User: The target is a bacterial four helix bundle protein: MKITRFEDIEAWQEARKLVNMIYDAINGSEKFQRDYRLVNQIQGAAVSSMSNIAEGFSRRSNNEFIQFLFISKSSVAEVQSQLYVALDQNYISKETFEQIFNQAETVSKLDSGFIKYLQSQPNKLNKLNKHKSPNKLNKPKQLKQPK

The starting antibody Fv, numbered sequentially along each chain: VH: DVQLQESGPSLVKPSQTLSLTCSVTGDSFGYLSWSWIRKFPGNRLEYMGYVTVGDNASYNPSLKSRISITRDTSKNQYYLDLNSVTTEDTATYYCANLSINYWGQGTLVTVSA VL: DIVLTQSPATLSVTPGNSVSLSCRASQSVGDFLHWYQQKSHESPRLLIKFANSLQSGIPSRFSGSGSGTDFTLSINSVETEDFGMYFCQQDLVFPNTFGGGTKLEIK

Modelled complex:
């Protein structure tokens, strides 16, 4: 089983959930909807967290993919910062804030895990996605104790 | 293809730590998250948590103080440690990745004195 | 946690008849609602992903519908191999949660 499409990437799947949660929160609050600047910024950051993973997948090298995953992480942090504004203005409940913030944290953890994986795989050239395009790039525990 | 197999004791005494191993064989990519899920008598399923390749873990809040999920990349193994078990922890334990629909066969763990 | 309530708990059906299984979420999960079948002594088997996307190798008599909070799994012309437990599962909000299940049994 291989990643042959960006939709197979767990970080992308969780970023998609983050995007849905952001849009649902906005659609559920007329006060939020009327804050056009915040809406535009937080939707843009959420979508960027998702789209940068897909763009990184299309790149030729692991090093390029890593760069896009860091951009995805940065976009996730931007979402998290902007959620505090939505909370403080009472656009979203504390329960909604925590749910979305934790989803953002999940995306960040998966991005970090994927970066770490790609860093451990030097010279992983495209052998790779011939089902998509000849120019497409290939992509990216513990011990337990007695008692 | 990826195959998952749980292993560990089938009987654990109350107050001890339940420790299970998930062995991943076949084409493991190392970037997947691996989850633990359990099914209680009476067919209730509970998602316990996951660990990713970066050794980041997330746990169901209901288990947060008792659970540890870790991995050993060199062995392609992932571990569940559940501390201070009671009879209510009796369940079939599965290792899985729900995003790509891989499940182990499950292993029944009974907690009894 | 998002609670998924499945109904009915047990559904008795004569093979050849059609059935619908309900799953209701305590808050919107968008289309992040998935359906599994589990037979005795087996691991869960994914049938439907994202409310209505039939998985490869699953017979076309299975279908899913709904979004938000109300979801339905439909089985057109139930076959004997379809008897067993059916679970809905959401993965929009961590932790992932499962419904209590519907047992489909022969009438």
């Amino acid at each position: 089983m291989k990643i042959t499409r960006f939709e197979d990437i767990e970080a992308w799947q969780e970023a998609r959930k983050l995007v849905n949660m952001i849009y649902d929160a906005i659609n559920g609050s007329e006060k939020f909807q009327r804050d056009y600047r915040l809406v535009n910024q937080i939707q843009g950051a959420a979508v960027s967290s998702m789209s940068n993973i897909a763009e990184g997948f299309s790149r030729r090298s692991n090093n390029e993919f890593i760069q896009f995953l860091f951009i995805s992480k940065s976009s996730v942090a931007e979402v998290q910062s902007q959620l505090y504004v939505a909370l403080d203005q009472n656009y979203i409940s504390k329960e909604t804030f925590e749910q979305i913030f934790n989803q953002a944290e999940t995306v960040s953890k998966l991005d970090s895990g994927f970066i770490k994986y790609l860093q451990s795989q030097p010279n992983k050239l495209n052998k790779l996605n011939k089902h998509k395009s000849p120019n497409k790039l290939n992509k990216p525990k513990q011990l337990k104790q007695p008692k | 293809d990826v195959q998952l197999q749980e292993s560990g004791p089938s009987l654990v005494k109350p107050s001890q730590t339940l420790s299970l191993t998930c062995s991943v064989t076949g084409d493991s990519f190392g970037y997947l998250s691996w989850s633990w899920i359990r099914k209680f008598p009476g067919n209730r399923l509970e998602y316990m948590g996951y660990v990713t390749v970066g050794d980041n873990a997330s746990y169901n809040p209901s288990l947060k103080s008792r659970i540890s999920i870790t991995r050993d990349t060199s062995k392609n193994q992932y571990y569940l440690d559940l501390n201070s078990v009671t009879t209510e922890d009796t369940a079939t334990y599965y290792c899985a990745n729900l995003s790509i629909n891989y499940w182990g066969q499950g292993t029944l763990v009974t907690v009894s004195a | 946690d998002i609670v998924l309530t499945q109904s009915p708990a047990t559904l008795s059906v004569t093979p050849g008849n059609s059935v619908s299984l309900s799953c209701r979420a305590s808050q919107s999960v968008g289309d992040f609602l998935h359906w599994y079948q589990q037979k005795s002594h087996e691991s869960p088997r994914l049938l439907i992903k994202f409310a209505n996307s039939l998985q490869s190798g699953i017979p076309s008599r299975f279908s899913g519908s709904g979004s938000g909070t109300d979801f339905t799994l439909s089985i057109n012309s139930v076959e004997t191999e379809d008897f067993g437990m059916y679970f809905c599962q959401q993965d929009l909000v961590f932790p992932n949660t499962f419904g209590g299940g519907t047992k489909l049994e022969i009438k």

Reply: All structures here are models, so every effect on binding is a prediction rather than a measurement.

User: In the first trial, is the VL F32L variant predicted to bind worse than the starting design?

Reply: Yes, far worse. F32 in CDR-L1 lies against target R16, K17 and N20, and with leucine the complex cannot be modelled reliably. A flat ring probably covers these long side chains better than a smaller, branched group.

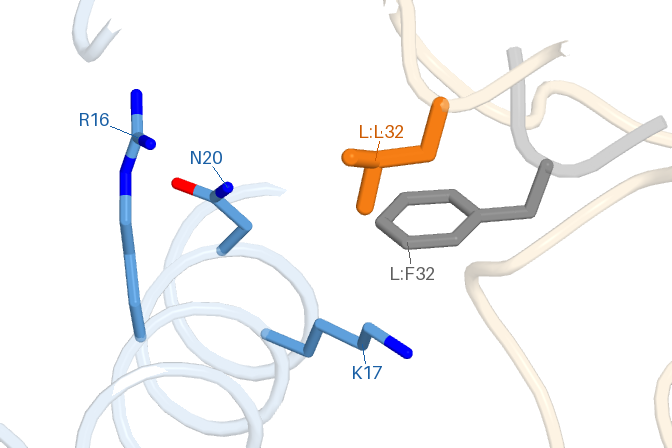
VL F32L near target R16, K17 and N20, with the old side chain gray, the new one orange and target residues blue. In every panel, a dashed line is a polar contact in that particular model; only those that persist from model to model count as bonds in the text.

User: What's the predicted binding outcome of VH G54K?

Reply: A large reduction. G54 in CDR-H2 only grazes target G113 and K116, and the lysine variant has no dependable pose. There may be little room for a side chain so close to the helix, or the loop may need glycine's flexibility.

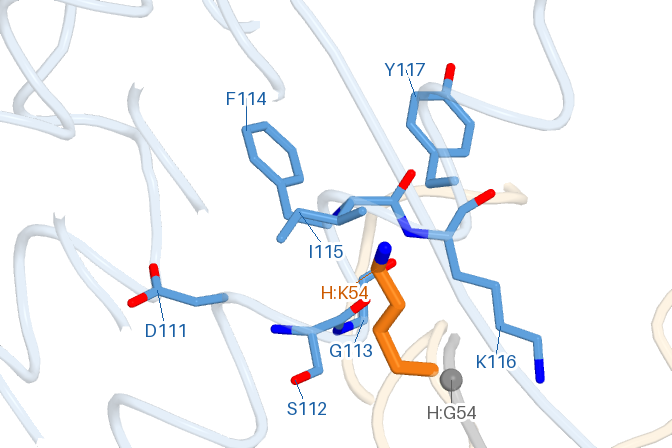
VH G54K laid onto the earlier design's pose, beside target D111 through Y117.

User: Suppose someone swaps in VH Y50S. Would that be a predicted upgrade for binding?

Reply: No, a steep downgrade. Y50 just brushes target T106, while serine makes no lasting contact. The binder shifts, gaining contacts with target E10 and R16 but losing those of VH V53 with target Y117 and of VL Q27 and V93 with target Q99. The ring may support the shape of the binding surface.

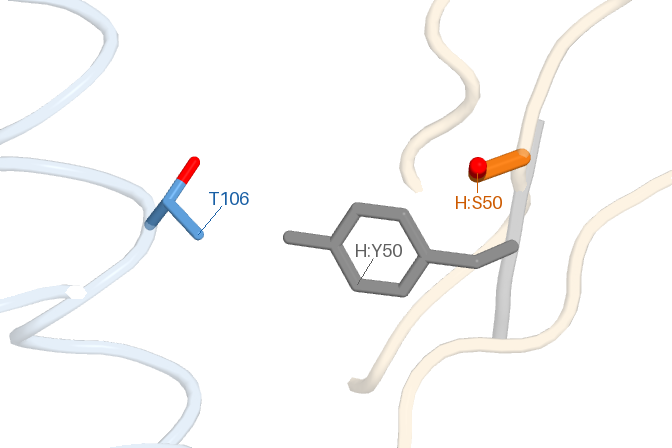
VH Y50S beside target T106.

User: True or false: VH F29Y together with VH V53R strengthens predicted binding.

Reply: False; it gets much weaker. Beforehand, F29 in CDR-H1 rests on target M1, and V53 in CDR-H2 on target G113 and Y117. Afterward, no trustworthy pose emerges. A long, charged arginine may suit that nonpolar patch poorly, but the two substitutions' effects cannot be separated.

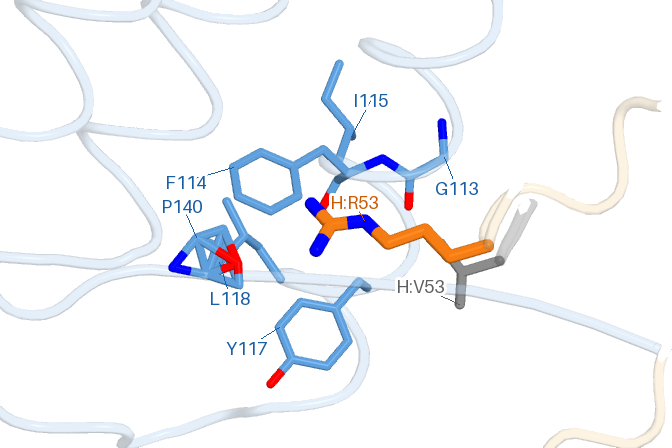
VH V53R laid onto the earlier design's pose, near target G113, F114, I115, Y117, L118 and P140.

User: Determine whether VH V53I with VL F32Y retains, exceeds or falls short of the starting design's predicted binding.

Reply: It exceeds it, and becomes the running best. I53 keeps valine's contacts with target G113 and Y117 while offering more nonpolar surface. Y32 still lies against target K17, no longer packs against R16, and hydrogen-bonds to N20. Either substitution, or both, could account for the gain.

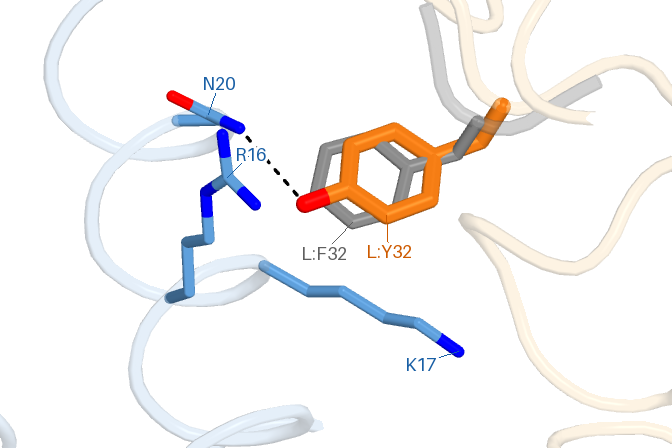
VL F32Y beside target R16, K17 and N20.

User: Is the VL N96Y variant predicted to bind worse than the running best?

Reply: No, it's better, and Y96 is carried forward. N96 in CDR-L3 has no consistent contact, whereas tyrosine hydrogen-bonds to target K17. Its greater reach probably lets it join VL D91, which forms a salt bridge with that lysine.

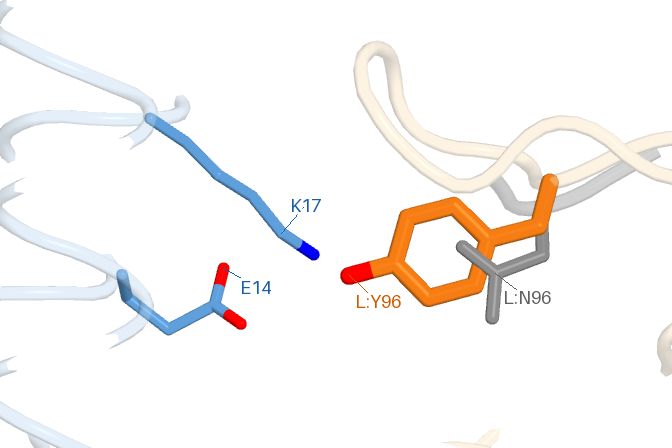
VL N96Y near target E14 and K17.

User: What binding outcome is expected from VH S28H?

Reply: No meaningful shift, so S28 stays. Serine and histidine at this CDR-H1 position both touch target M1 and hydrogen-bond to its backbone. The larger ring appears to add nothing useful.

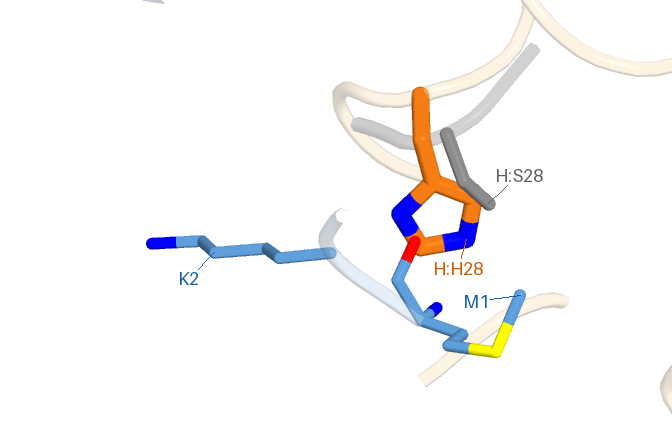
VH S28H beside target M1 and K2.

User: Suppose VH G54Q and VL F50W go in together. Would the models call that an upgrade?

Reply: No, a major downgrade. Q54 packs against target S112, where glycine only skimmed G113 and K116. W50 in CDR-L2 reaches target Q13, where phenylalanine had no stable contact. But the binder moves, and despite new contacts with target T106 and E10, VH T52 leaves target L110. The result fits a preference for glycine at VH 54, though the tryptophan could also be responsible.

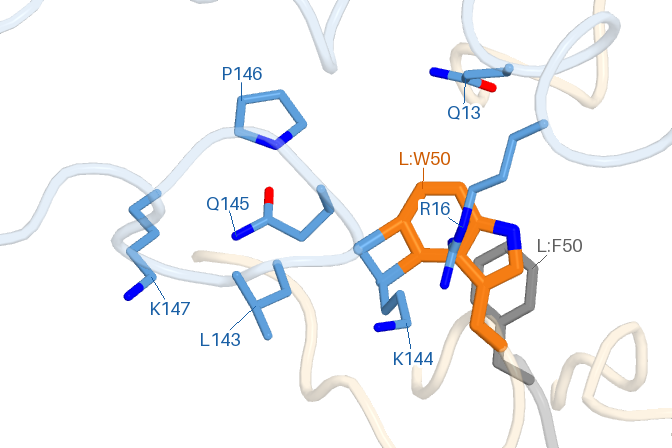
VL F50W near target Q13, R16 and L143 through K147.

User: True or false: VH Y31W with VH L32A strengthens modelled binding.

Reply: False; it gets weaker, and neither is kept. In CDR-H1, Y31 hydrogen-bonds to the backbone of target M1 and contacts K2, I3 and Y117. Tryptophan covers target I3, F114 and Y117 but loses that bond. Alanine largely gives up leucine's contact with target E10. Either loss could matter, and a new contact between VH D27 and target M1 does not appear to compensate.

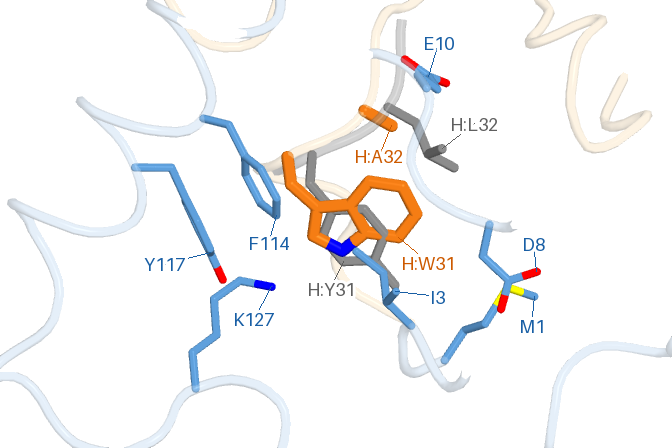
VH Y31W and L32A near target M1, I3, D8, E10, F114, Y117 and K127.

User: Determine whether VH N56F retains, exceeds or falls short of the running best's predicted binding.

Reply: It exceeds it, so F56 joins the running best. N56 in CDR-H2 contacts target K109, and phenylalanine extends the contact to S112. The ring probably makes a broader cover for the lysine's hydrocarbon stem and the neighboring helix surface.

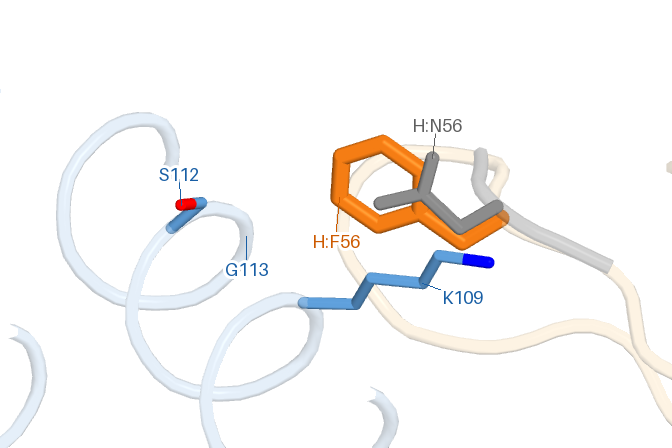
VH N56F beside target K109, S112 and G113.

User: Is the VH Y31I variant expected to bind worse than the running best?

Reply: Yes, much worse. Here Y31 nestles among target M1, I3, F114 and Y117 and hydrogen-bonds to the M1 backbone. Isoleucine scarcely reaches M1, although VH L32 gains contact with target E10. Being nonpolar is apparently not enough without tyrosine's length, ring and hydroxyl.

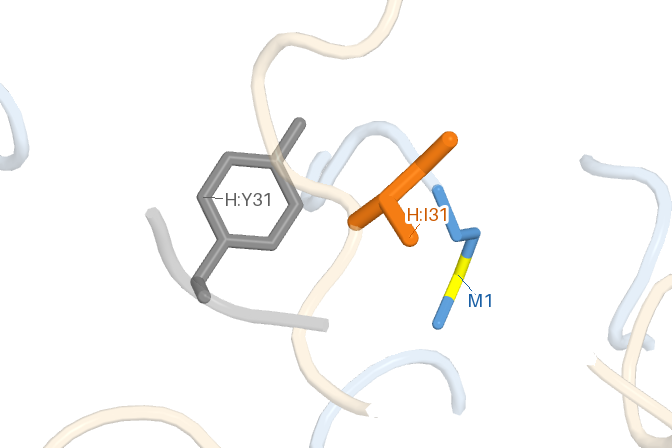
VH Y31I near target M1, with the old binder laid onto the new pose.

User: What's the computed binding outcome of VL V93I?

Reply: No real change, so V93 stays. Both side chains lean on target Q99 from CDR-L3, and the extra carbon finds no new partner. Elsewhere, VH F29 gains contact with target M1 while VH F56 loses S112.

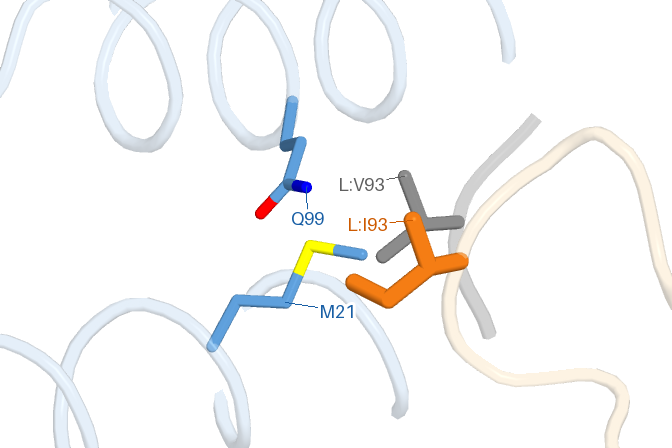
VL V93I near target M21 and Q99.

User: Suppose someone swaps in VH L32Y. Would predicted binding get an upgrade?

Reply: No, a downgrade. Leucine sits only lightly against target M1 and E10, and tyrosine packs against both. However, neighboring VH Y31 loses its hydrogen bond to the M1 backbone. The added bulk may disturb an interaction worth more than the new packing.

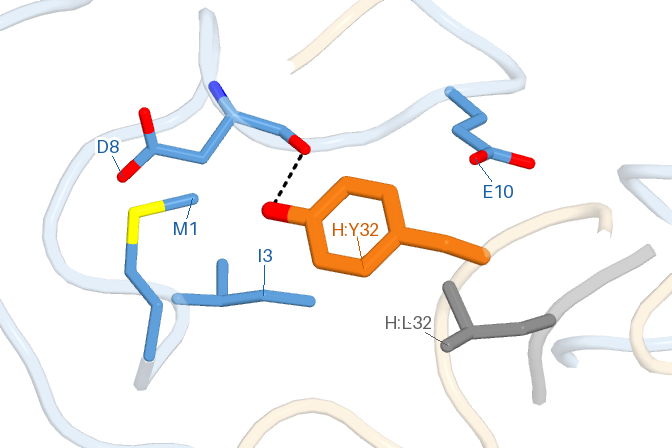
VH L32Y near target M1, I3, D8 and E10.

User: True or false: VL L92Q is predicted to strengthen binding.

Reply: False; it gets far weaker. L92 in CDR-L3 fits against target K17 and M21, while glutamine makes only glancing contact with those and with D24 and Q103. VL Y32 also loses its hydrogen bond to target N20. A polar amide is probably a poor match for the methionine and the lysine's stem.

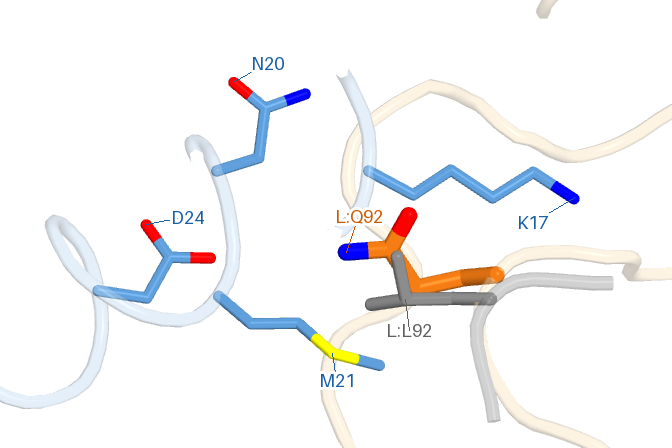
VL L92Q near target K17, N20, M21 and D24.

User: Determine whether VL Y32L retains, exceeds or falls short of the running best's modelled binding.

Reply: It falls far short. Tyrosine lies on target K17 and hydrogen-bonds to N20, and leucine again leaves the binder's placement uncertain. Since leucine replaces both phenylalanine and tyrosine poorly, the aromatic ring seems to be what matters most.

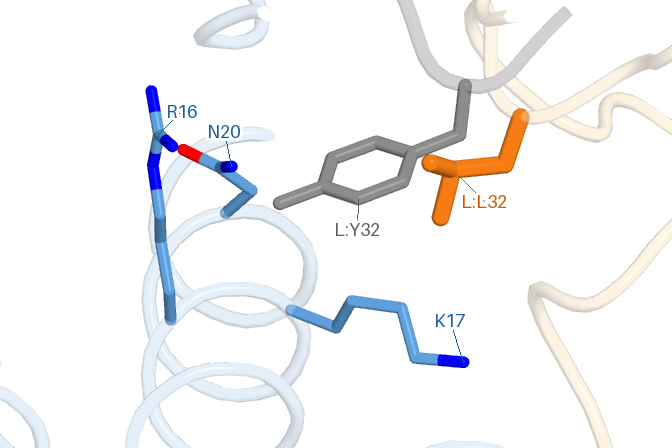
VL Y32L beside target R16, K17 and N20.

User: Is the variant with VH S33I and VL S53T predicted to bind worse than the running best?

Reply: Yes, far worse. S33 in CDR-H1 hydrogen-bonds to target E10 through both backbone and side chain. Isoleucine keeps the backbone bond and packs against target E10 and L110, but has no hydroxyl for the carboxylate. In CDR-L2, S53 has no regular contact and T53 just grazes target K144. The pose changes, with VH F29 moving onto target Y117 and K124 as VH Y31 leaves Y117 and VH I53 leaves F114. The missing hydroxyl is a plausible cause, though neither substitution is tested alone.

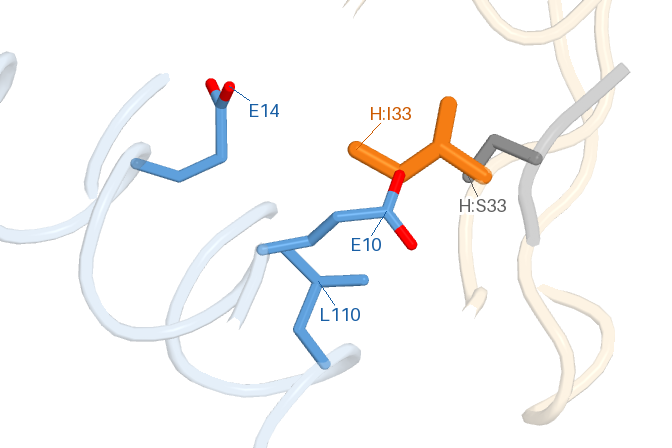
VH S33I near target E10, E14 and L110.

User: Which design is best overall?

Reply: The one carrying VH V53I and N56F with VL F32Y and N96Y. It is predicted to bind far better than the start, with a confidently modelled interface.

Its sequence is: VH: DVQLQESGPSLVKPSQTLSLTCSVTGDSFGYLSWSWIRKFPGNRLEYMGYVTIGDFASYNPSLKSRISITRDTSKNQYYLDLNSVTTEDTATYYCANLSINYWGQGTLVTVSA VL: DIVLTQSPATLSVTPGNSVSLSCRASQSVGDYLHWYQQKSHESPRLLIKFANSLQSGIPSRFSGSGSGTDFTLSINSVETEDFGMYFCQQDLVFPYTFGGGTKLEIK

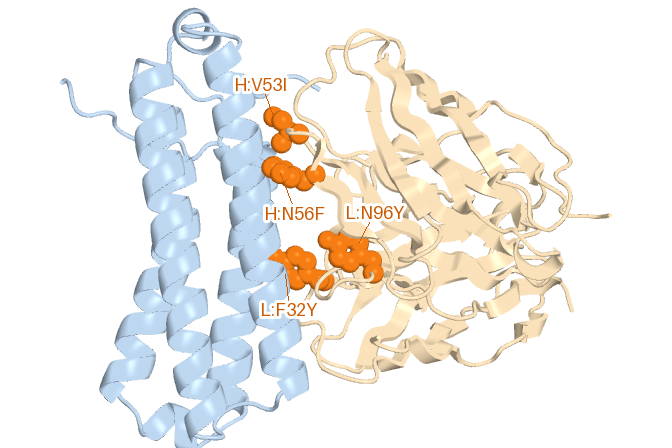
The final complex, with the target pale blue, the binder pale orange and side chains that differ from the start as orange spheres.

User: What does this target want from a binder?

Reply: Around target K17, N20 and M21, the predictions favor an aromatic ring at VL 32, a nonpolar leucine at VL 92, and hydrogen-bonding partners for the lysine in VL D91 and Y96. Along target K109 to Y117, they favor nonpolar cover from VH I53 and F56. Tyrosine at VH 31 bridges target M1 and I3 to F114 and Y117, while the small polar VH S33 and N97 hydrogen-bond to target E10.

The predictions also favor keeping VH Y50 and G54, despite their slight contact with the target. They argue against aliphatic replacements for the rings at VH 31 and VL 32, a polar amide at VL 92 and extra bulk at VH 32. Arginine at VH 53 and isoleucine at VH 33 look risky too, though each appears only in a pair. Enlarging VH S28 or VL V93, as tried here, brings no predicted benefit.